A lysine flanked by two methionines is the landmark of this site, which lies on a lipoyl-binding domain-containing protein from an unclassified member of the Acidobacteriota. The binder is an 81-residue minibinder. Every structure and binding outcome here is computed, and none is measured.

Target sequence: MIHLRCGEERFEVHLREGAGGVEVAVRGQVFRFSVAEAGAGAFAVTNGRRGDTLHLVREGNAVHLFWRGAAYALTEERESSRAAHRHDPGTLEAPMPGRVVAVRVVPGQRVSKGEDMLVVEAMKMENALRAPRAGIVRAIHVAAGDMVAPGRPLVEIEAGAGPQ

Starting binder: MEKFKFKYLAMVFDKDGNEPLKLRTAYFEGDTVYLEDDDGKLYELEYIDFYKNLIGQYVARFIYKDKSLENYEVYAILNYL

Modelled complex:
């Protein structure tokens, strides 16, 4: 069994390798794939209906993946499983330097995971920053027009009985 | 010491398929981004777009300004894991 972490989500992945390919069980679903090495760190993967090429590189417990034109960074956690070891998951921070264009929430507001909270302009593009978890907005540390940078908390969300 | 305050993990993808995916460091300085290679040489990048991937990570996409390197694309992962 493999434990993968992606941001705040954790996945328990069960693999079975056999002559007919790889069977993957995750979150109650079962997927079957044939996997072949394609050179230069690439793998050809098919489930009989769709075929694709994955590019990956591993560094320690991190797995970095390029797939269908998109980049991903995953963390493999060992079986005796890490406890929570990261920053407060209810704190939204700026991902890069930019300027706040809009604040779309107020203190006390109930939000769902993924709900728009802020718009930040960076590299001449407006980017919506979304709630990292469901809960109640506890604090907002920025206003429209503010310059922000990584390491500055923007919004704090208190975990609780959110909308679900 | 380091001249740049903002650095991110970046993946370098060879569109021609000749080289494996490589990990590098991207440095953001105002509106300019530099990529540091294995020997410390800095390459200026041209910004293409910004997206949120399927698992919620923010990714900035670049190409090299040096056109002799046009076969590469660079992806910086902006929110830490």
């Amino acid at each position: 069994m493999i434990h993968l972490r992606c941001g705040e989500e954790r996945f328990e992945v069960h693999l079975r390798e056999g002559a007919g390919g790889v069977e993957v069980a995750v979150r109650g679903q079962v997927f079957r794939f044939s996997v072949a090495e394609a050179g230069a760190g690439a793998f050809a993967v098919t489930n009989g209906r769709r075929g694709d090429t994955l590019h990956l590189v591993r560094e320690g417990n991190a797995v970095h993946l390029f797939w269908r034109g998109a980049a991903y960074a995953l963390t493999e956690e060992r079986e005796s499983s890490r406890a929570a070891h990261r920053h407060d998951p209810g704190t939204l921070e700026a991902p890069m330097p930019g300027r706040v264009v809009a604040v779309r929430v107020v203190p006390g507001q109930r939000v769902s995971k993924g709900e728009d909270m802020l718009v930040v302009e960076a590299m001449k593009m407006e980017n919506a920053l979304r709630a990292p978890r469901a809960g109640i907005v506890r604090a907002i540390h920025v206003a429209a027009g503010d310059m922000v940078a990584p390491g500055r908390p923007l919004v704090e969300i208190e975990a609780g009985a959110g909308p679900q | 010491m380091e001249k740049f305050k903002f650095k991110y993990l970046a993946m370098v993808f060879d569109k021609d398929g000749n080289e494996p995916l490589k990990l590098r460091t991207a440095y953001f300085e105002g509106d300019t981004v530099y990529l540091e290679d294995d020997d410390g040489k800095l390459y200026e990048l041209e910004y293409i777009d910004f997206y949120k991937n399927l698992i919620g990570q923010y990714v900035a996409r670049f190409i090299y300004k040096d056109k002799s390197l046009e076969n590469y694309e660079v992806y910086a992962i902006l929110n830490y894991l």

Each step mutates the binder and is compared with the working design, the best so far. Mutations carry forward only when predicted binding improves.

## Step 1

What happens on changing phenylalanine 6 to tyrosine and leucine 21 to glutamate? Predicted affinity decreases. Binder Tyr6 keeps the same partners, but Glu21 gives up the target's Leu56, Leu65 and Phe66 while gaining a hydrogen bond to its His55. A charge probably suits this greasy patch poorly.

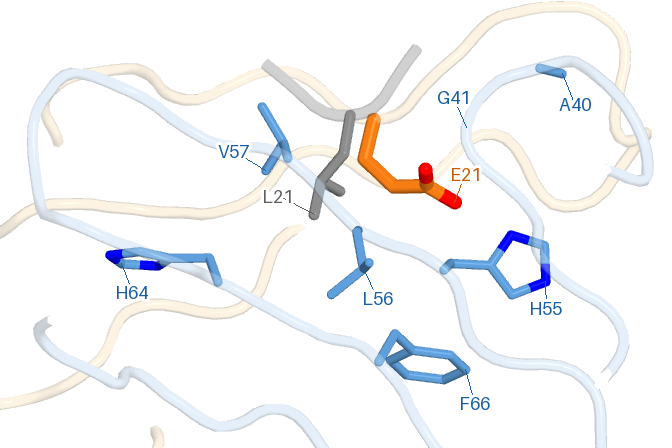
Leucine 21 to glutamate near target His55, Val57 and Phe66, with the old side chain gray, the new one orange and target residues blue. Throughout, dashed lines are the polar contacts of just the one model drawn; the text follows the consensus of the predictions, so the two can differ.

## Step 2

How does the binder fare with aspartate 31 to methionine and tyrosine 47 to isoleucine? Predicted binding is greatly reduced, and no reliable pose emerges. Binder Tyr47 rests on the target's Met123 and Met125, which Asp31 hardly reaches, so shortening residue 47 is a plausible cause.

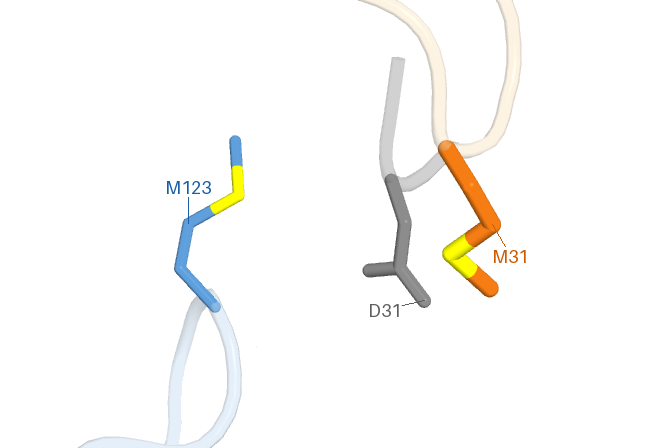
Aspartate 31 to methionine beside target Met123, with the variant overlaid on the earlier pose.

## Step 3

What follows from isoleucine 55 to alanine and tyrosine 75 to leucine? Predicted affinity increases, and both mutations enter the working design. Binder Ala55 still touches the target's Cys6 and Tyr72, and Leu75 its Phe66 and Ala71. Smaller side chains may allow a closer fit, since binder Val59 now reaches target Ala71 too.

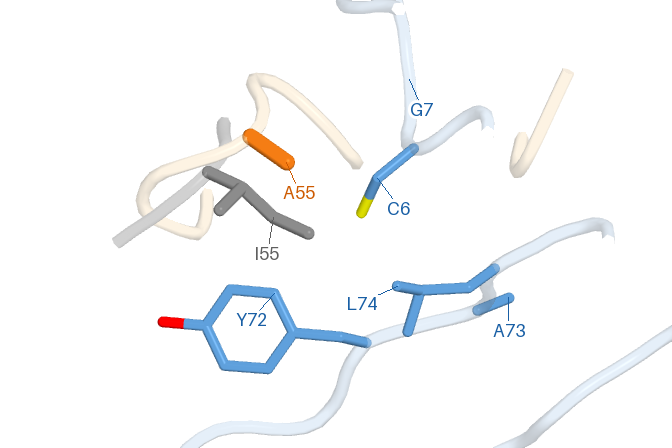
Isoleucine 55 to alanine near target Cys6 and Tyr72.

## Step 4

What do phenylalanine 28 to leucine and leucine 75 to phenylalanine do? They are predicted to destabilize the complex. Binder residue 28 loses its hold on the target's Met96 and Met123, whose flexible side chains pack well against rings. Binder Phe75 keeps its partners but restores bulk, which may also cost something.

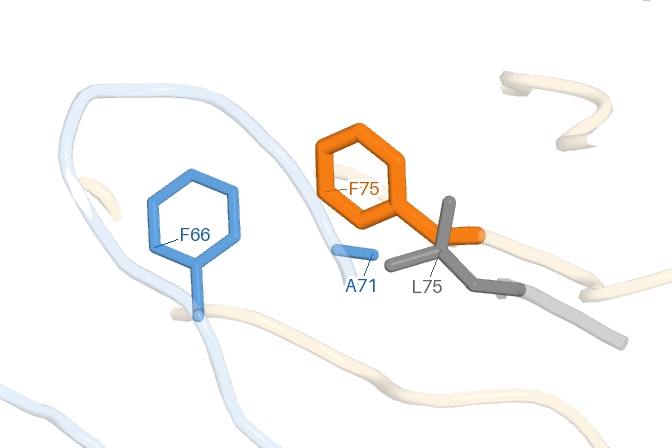
Leucine 75 to phenylalanine against target Phe66 and Ala71.

## Step 5

Where do tyrosine 8 to lysine, phenylalanine 50 to tyrosine and asparagine 53 to histidine lead? The variant is a far poorer predicted binder. Binder residue 8 loses its hydrogen bond to the backbone of target Pro95, a likely contributor. Binder Tyr50 trades packing on target Leu129 for a bond to the Ala128 backbone, while His53 preserves the old contacts.

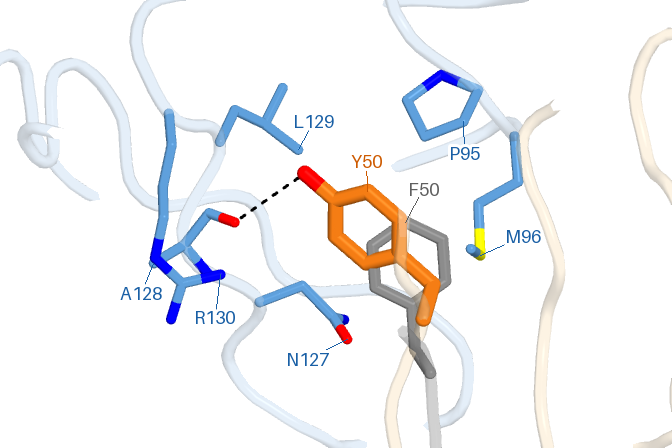
Phenylalanine 50 to tyrosine among target Pro95, Met96, Asn127 and Ala128.

## Step 6

What is the effect of leucine 9 to alanine and aspartate 31 to glutamate? Predicted binding is essentially unchanged, so neither is kept. Binder Ala9 nearly loses the target's His64, while the longer Glu31 reaches its Lys124. These changes may cancel, or both may be minor.

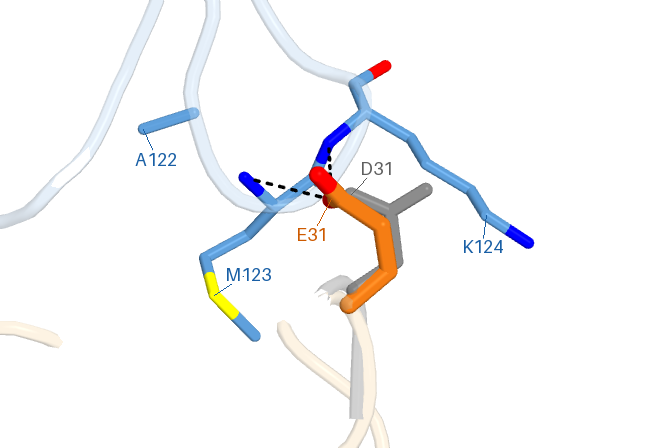
Aspartate 31 to glutamate beside target Met123 and Lys124.

## Step 7

How about leucine 23 to phenylalanine, aspartate 31 to glutamate and phenylalanine 50 to glutamine? Predicted affinity decreases sharply. Binder Phe23 shifts onto the target's His55 and Leu56, apparently displacing binder Leu21. Binder Gln50 swaps broad nonpolar packing for a hydrogen bond to target Asn127, and Glu31 now sits near the like charge of target Glu121.

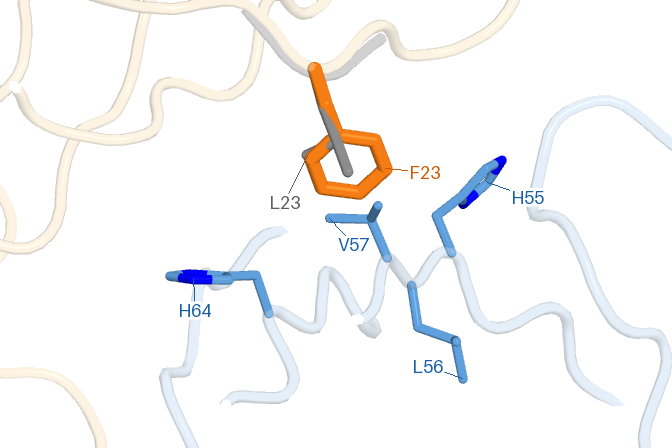
Leucine 23 to phenylalanine near target His55, Leu56 and Val57, with the old binder overlaid on the new pose.

## Step 8

What comes of leucine 9 to lysine, tyrosine 47 to methionine and isoleucine 77 to valine? The trio is predicted to stabilize the complex and joins the working design. Binder Lys9 forms a salt bridge with target Glu59 while still touching His64. Binder Met47 gives up a hydrogen bond to target Asn127 but adds Met96 to its methionine partners, and Val77 keeps the old contacts. Charge pairing and flexible packing could both contribute.

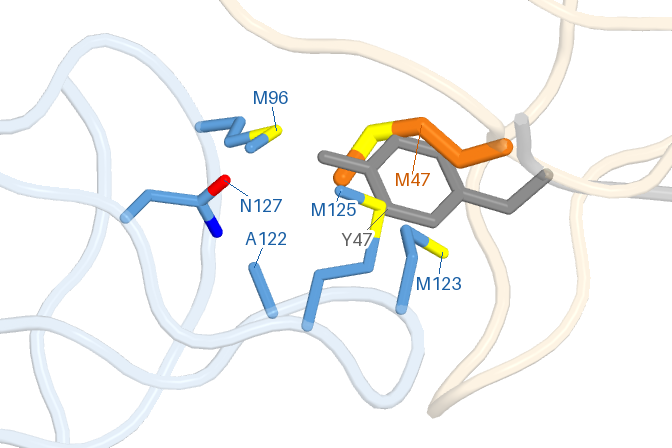
Tyrosine 47 to methionine among target Met96, Met123 and Met125.

## Step 9

What results from phenylalanine 50 to isoleucine and tyrosine 58 to leucine? Predicted affinity stays about level, and the working design stands. Both binder residues lose the target's Leu129, though binder Leu54 gains a backbone hydrogen bond to target Tyr72. Neither ring seems essential.

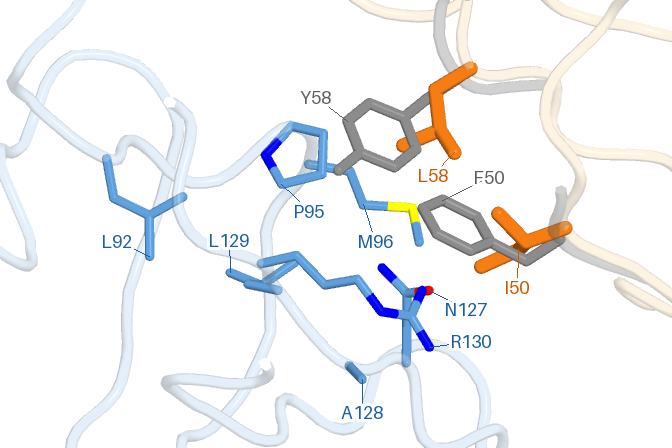
Phenylalanine 50 to isoleucine and tyrosine 58 to leucine near target Pro95, Asn127 and Leu129.

## Step 10

How does the complex respond to phenylalanine 13 to aspartate and glutamine 57 to isoleucine? They are predicted to impair binding severely, leaving no trustworthy pose. Binder Phe13 ordinarily covers the target's His55 and Phe66, and Gln57 hydrogen bonds to its Ala73 backbone. Charge at the first position or lost polarity at the second could be responsible.

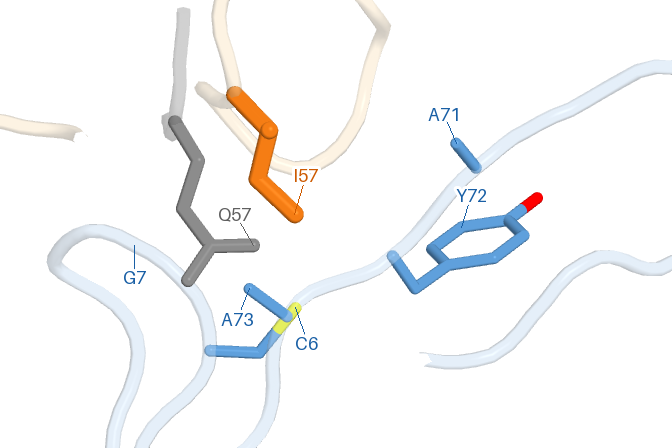
Glutamine 57 to isoleucine near target Gly7 and Ala73.

## Step 11

What do proline 20 to valine and glutamine 57 to tyrosine bring? Predicted binding is drastically reduced, again without a dependable pose. Binder Pro20 only grazes the target's Ala40 and Gly41, so suspicion falls on replacing Gln57, although the proline may help shape its loop.

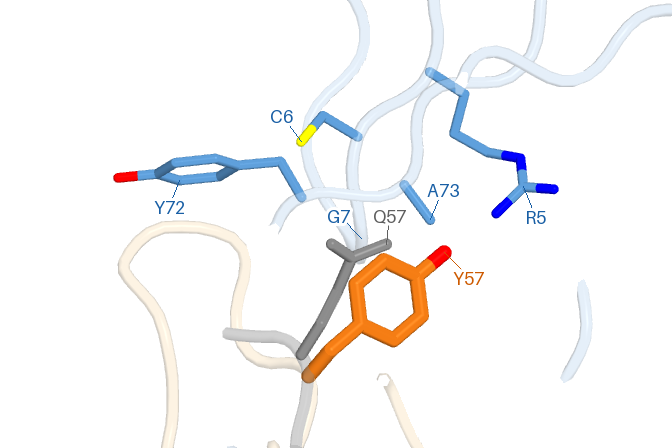
Glutamine 57 to tyrosine near target Cys6, Gly7 and Ala73.

## Step 12

What happens with leucine 54 to aspartate and tyrosine 80 to leucine? Predicted binding is about the same, and neither carries forward. Binder Asp54 stays against target Tyr72 and adds a hydrogen bond, while residue 80 leaves target Ala73 and just brushes Pro150. Both loop positions appear tolerant.

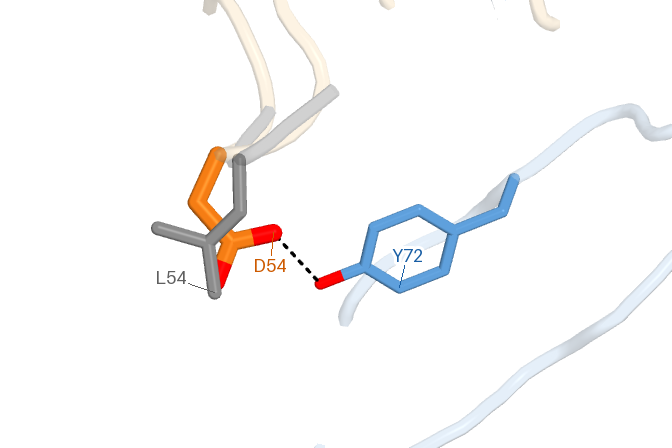
Leucine 54 to aspartate beside target Tyr72.

## Step 13

Where do phenylalanine 13 to alanine and leucine 78 to phenylalanine leave the design? It becomes a poorer predicted binder. Binder Ala13 no longer reaches target His55. Binder Phe78 adds target Pro150, but Tyr8 loses its bond to the target's Pro95 backbone, perhaps through crowding.

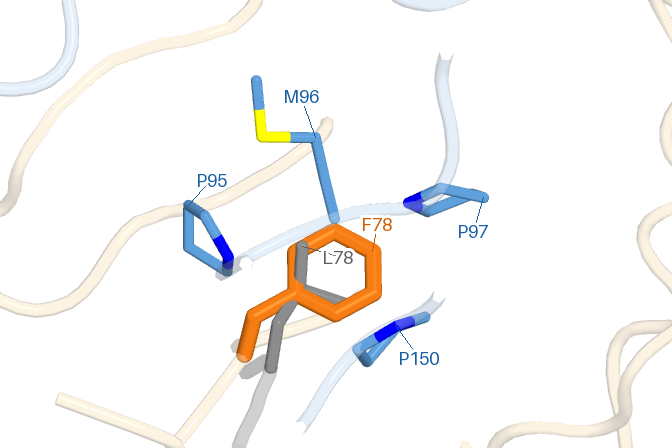
Leucine 78 to phenylalanine against target Pro95, Met96 and Pro150.

## Step 14

What follows from alanine 55 to glutamate, glutamate 73 to phenylalanine and valine 77 to threonine? Predicted affinity decreases. All three keep their partners, so the contacts explain little. Added polarity may be unwelcome where binder residues 55 and 77 meet target Tyr72.

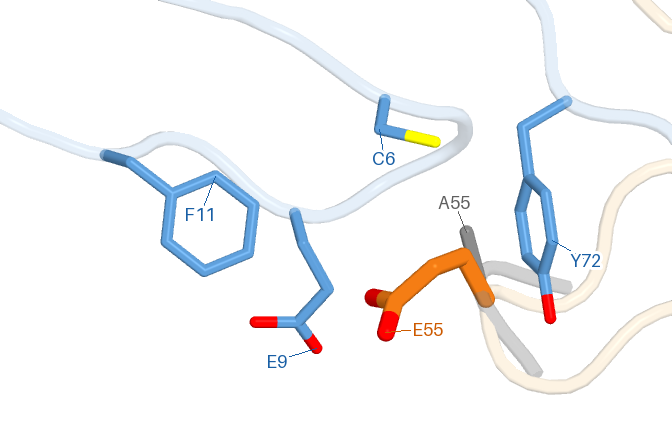
Alanine 55 to glutamate near target Cys6, Glu9 and Tyr72.

## Step 15

How do methionine 47 to leucine, tyrosine 58 to histidine and leucine 75 to tyrosine fare? Together they are predicted to impair binding. Binder Leu47 falls short of target Met96, and His58 loses target Leu129. With a ring back at position 75, binder Val59 leaves target Ala71, possibly undoing the earlier close fit.

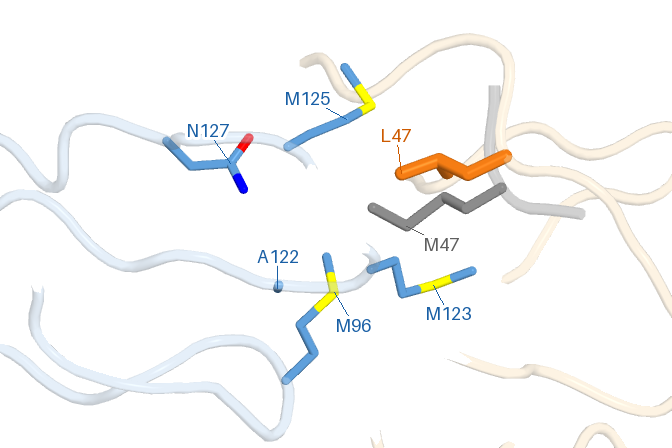
Methionine 47 to leucine near target Met96, Met123 and Met125.

## Step 16

What is the effect of phenylalanine 6 to tryptophan and lysine 22 to proline? The pair is predicted to destabilize the complex. Binder Trp6 finds no new partners. Binder residue 22 makes no lasting contact either way, but proline may distort its strand, as neighboring Leu21 loses the target's His55 and Leu56.

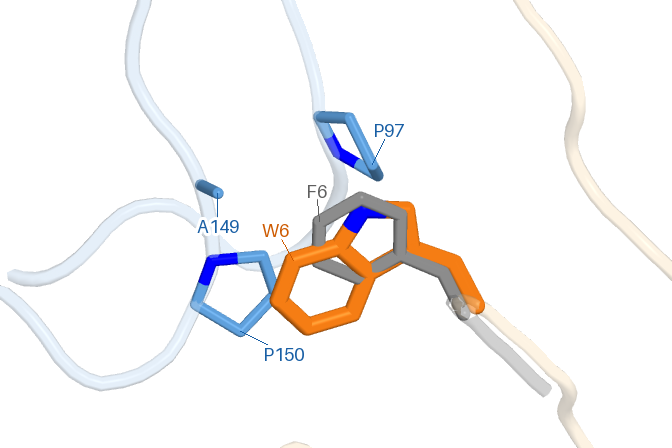
Phenylalanine 6 to tryptophan against target Pro97, Ala149 and Pro150.

## Step 17

What comes of phenylalanine 50 to methionine and lysine 52 to glutamine? Predicted binding is improved, and the working design takes both. The contacts do not explain this, since binder Met50 retains only target Asn127 out of the ring's former partners. Binder Gln52 removes a positive charge near target Arg130, which might ease repulsion.

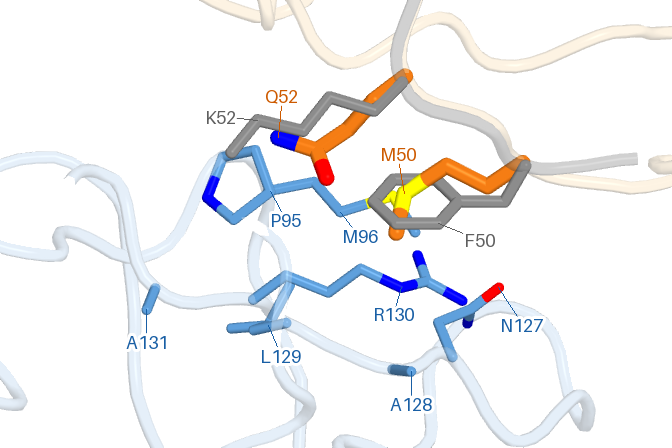
Phenylalanine 50 to methionine and lysine 52 to glutamine near target Asn127, Leu129 and Arg130.

## Step 18

What do phenylalanine 6 to serine, aspartate 31 to tyrosine and glutamine 57 to glutamate do? Predicted affinity decreases. Binder Tyr31 adds packing on target Met123, and Glu57 adds a bond to the target's Gly7 backbone. Binder Ser6, however, loses the target's Ala149 and Pro150, which may outweigh those gains.

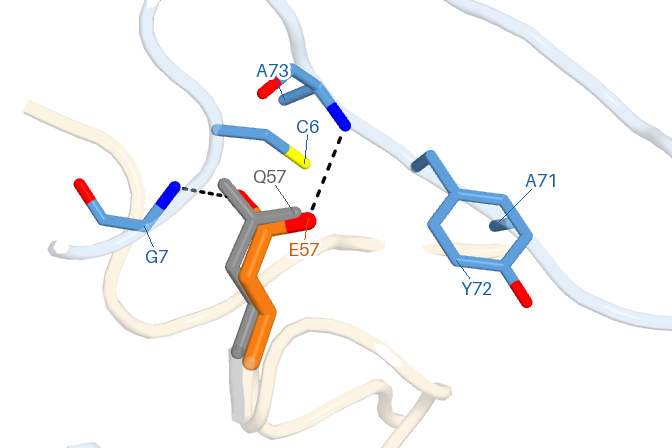
Glutamine 57 to glutamate near target Cys6, Gly7 and Ala73.

## What this target wants

The best design comes from step 17 and also carries the mutations of steps 3 and 8. It is a far better predicted binder than the start, with a confidently modelled interface.

Final binder: MEKFKFKYKAMVFDKDGNEPLKLRTAYFEGDTVYLEDDDGKLYELEMIDMYQNLAGQYVARFIYKDKSLENYEVLAVLNYL

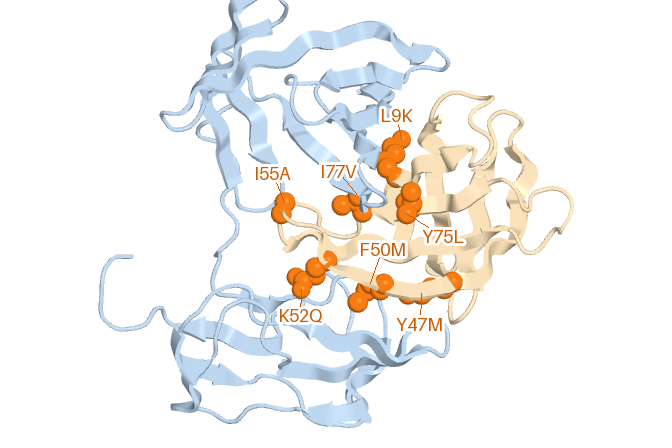
The final complex, with the target pale blue, the binder pale orange and side chains that differ from the start as orange spheres.

Every step combines mutations, so preferences at single positions are inferences. The predictions favor nonpolar cover on two patches. Binder Phe13, Leu21, Leu23 and Leu75 cover the target strands bearing His55, Val57 and Phe66. Binder Phe6, Phe28, Met47 and Leu78 cover the target's prolines and methionines, with methionine's flexible reach apparently suiting position 47.

They also favor well-placed polar groups: binder Tyr8, Asn53 and Gln57 bonding to the target backbone, and Lys9 pairing with target Glu59. Modest side chains suit binder positions 55, 75 and 77, while methionine at 50 is favored together with glutamine at 52.

The predictions argue against acidic residues at binder positions 13, 21 and 55, rings at 23 and 75, polar side chains at 50, proline at 22, and replacing Phe6 or Gln57.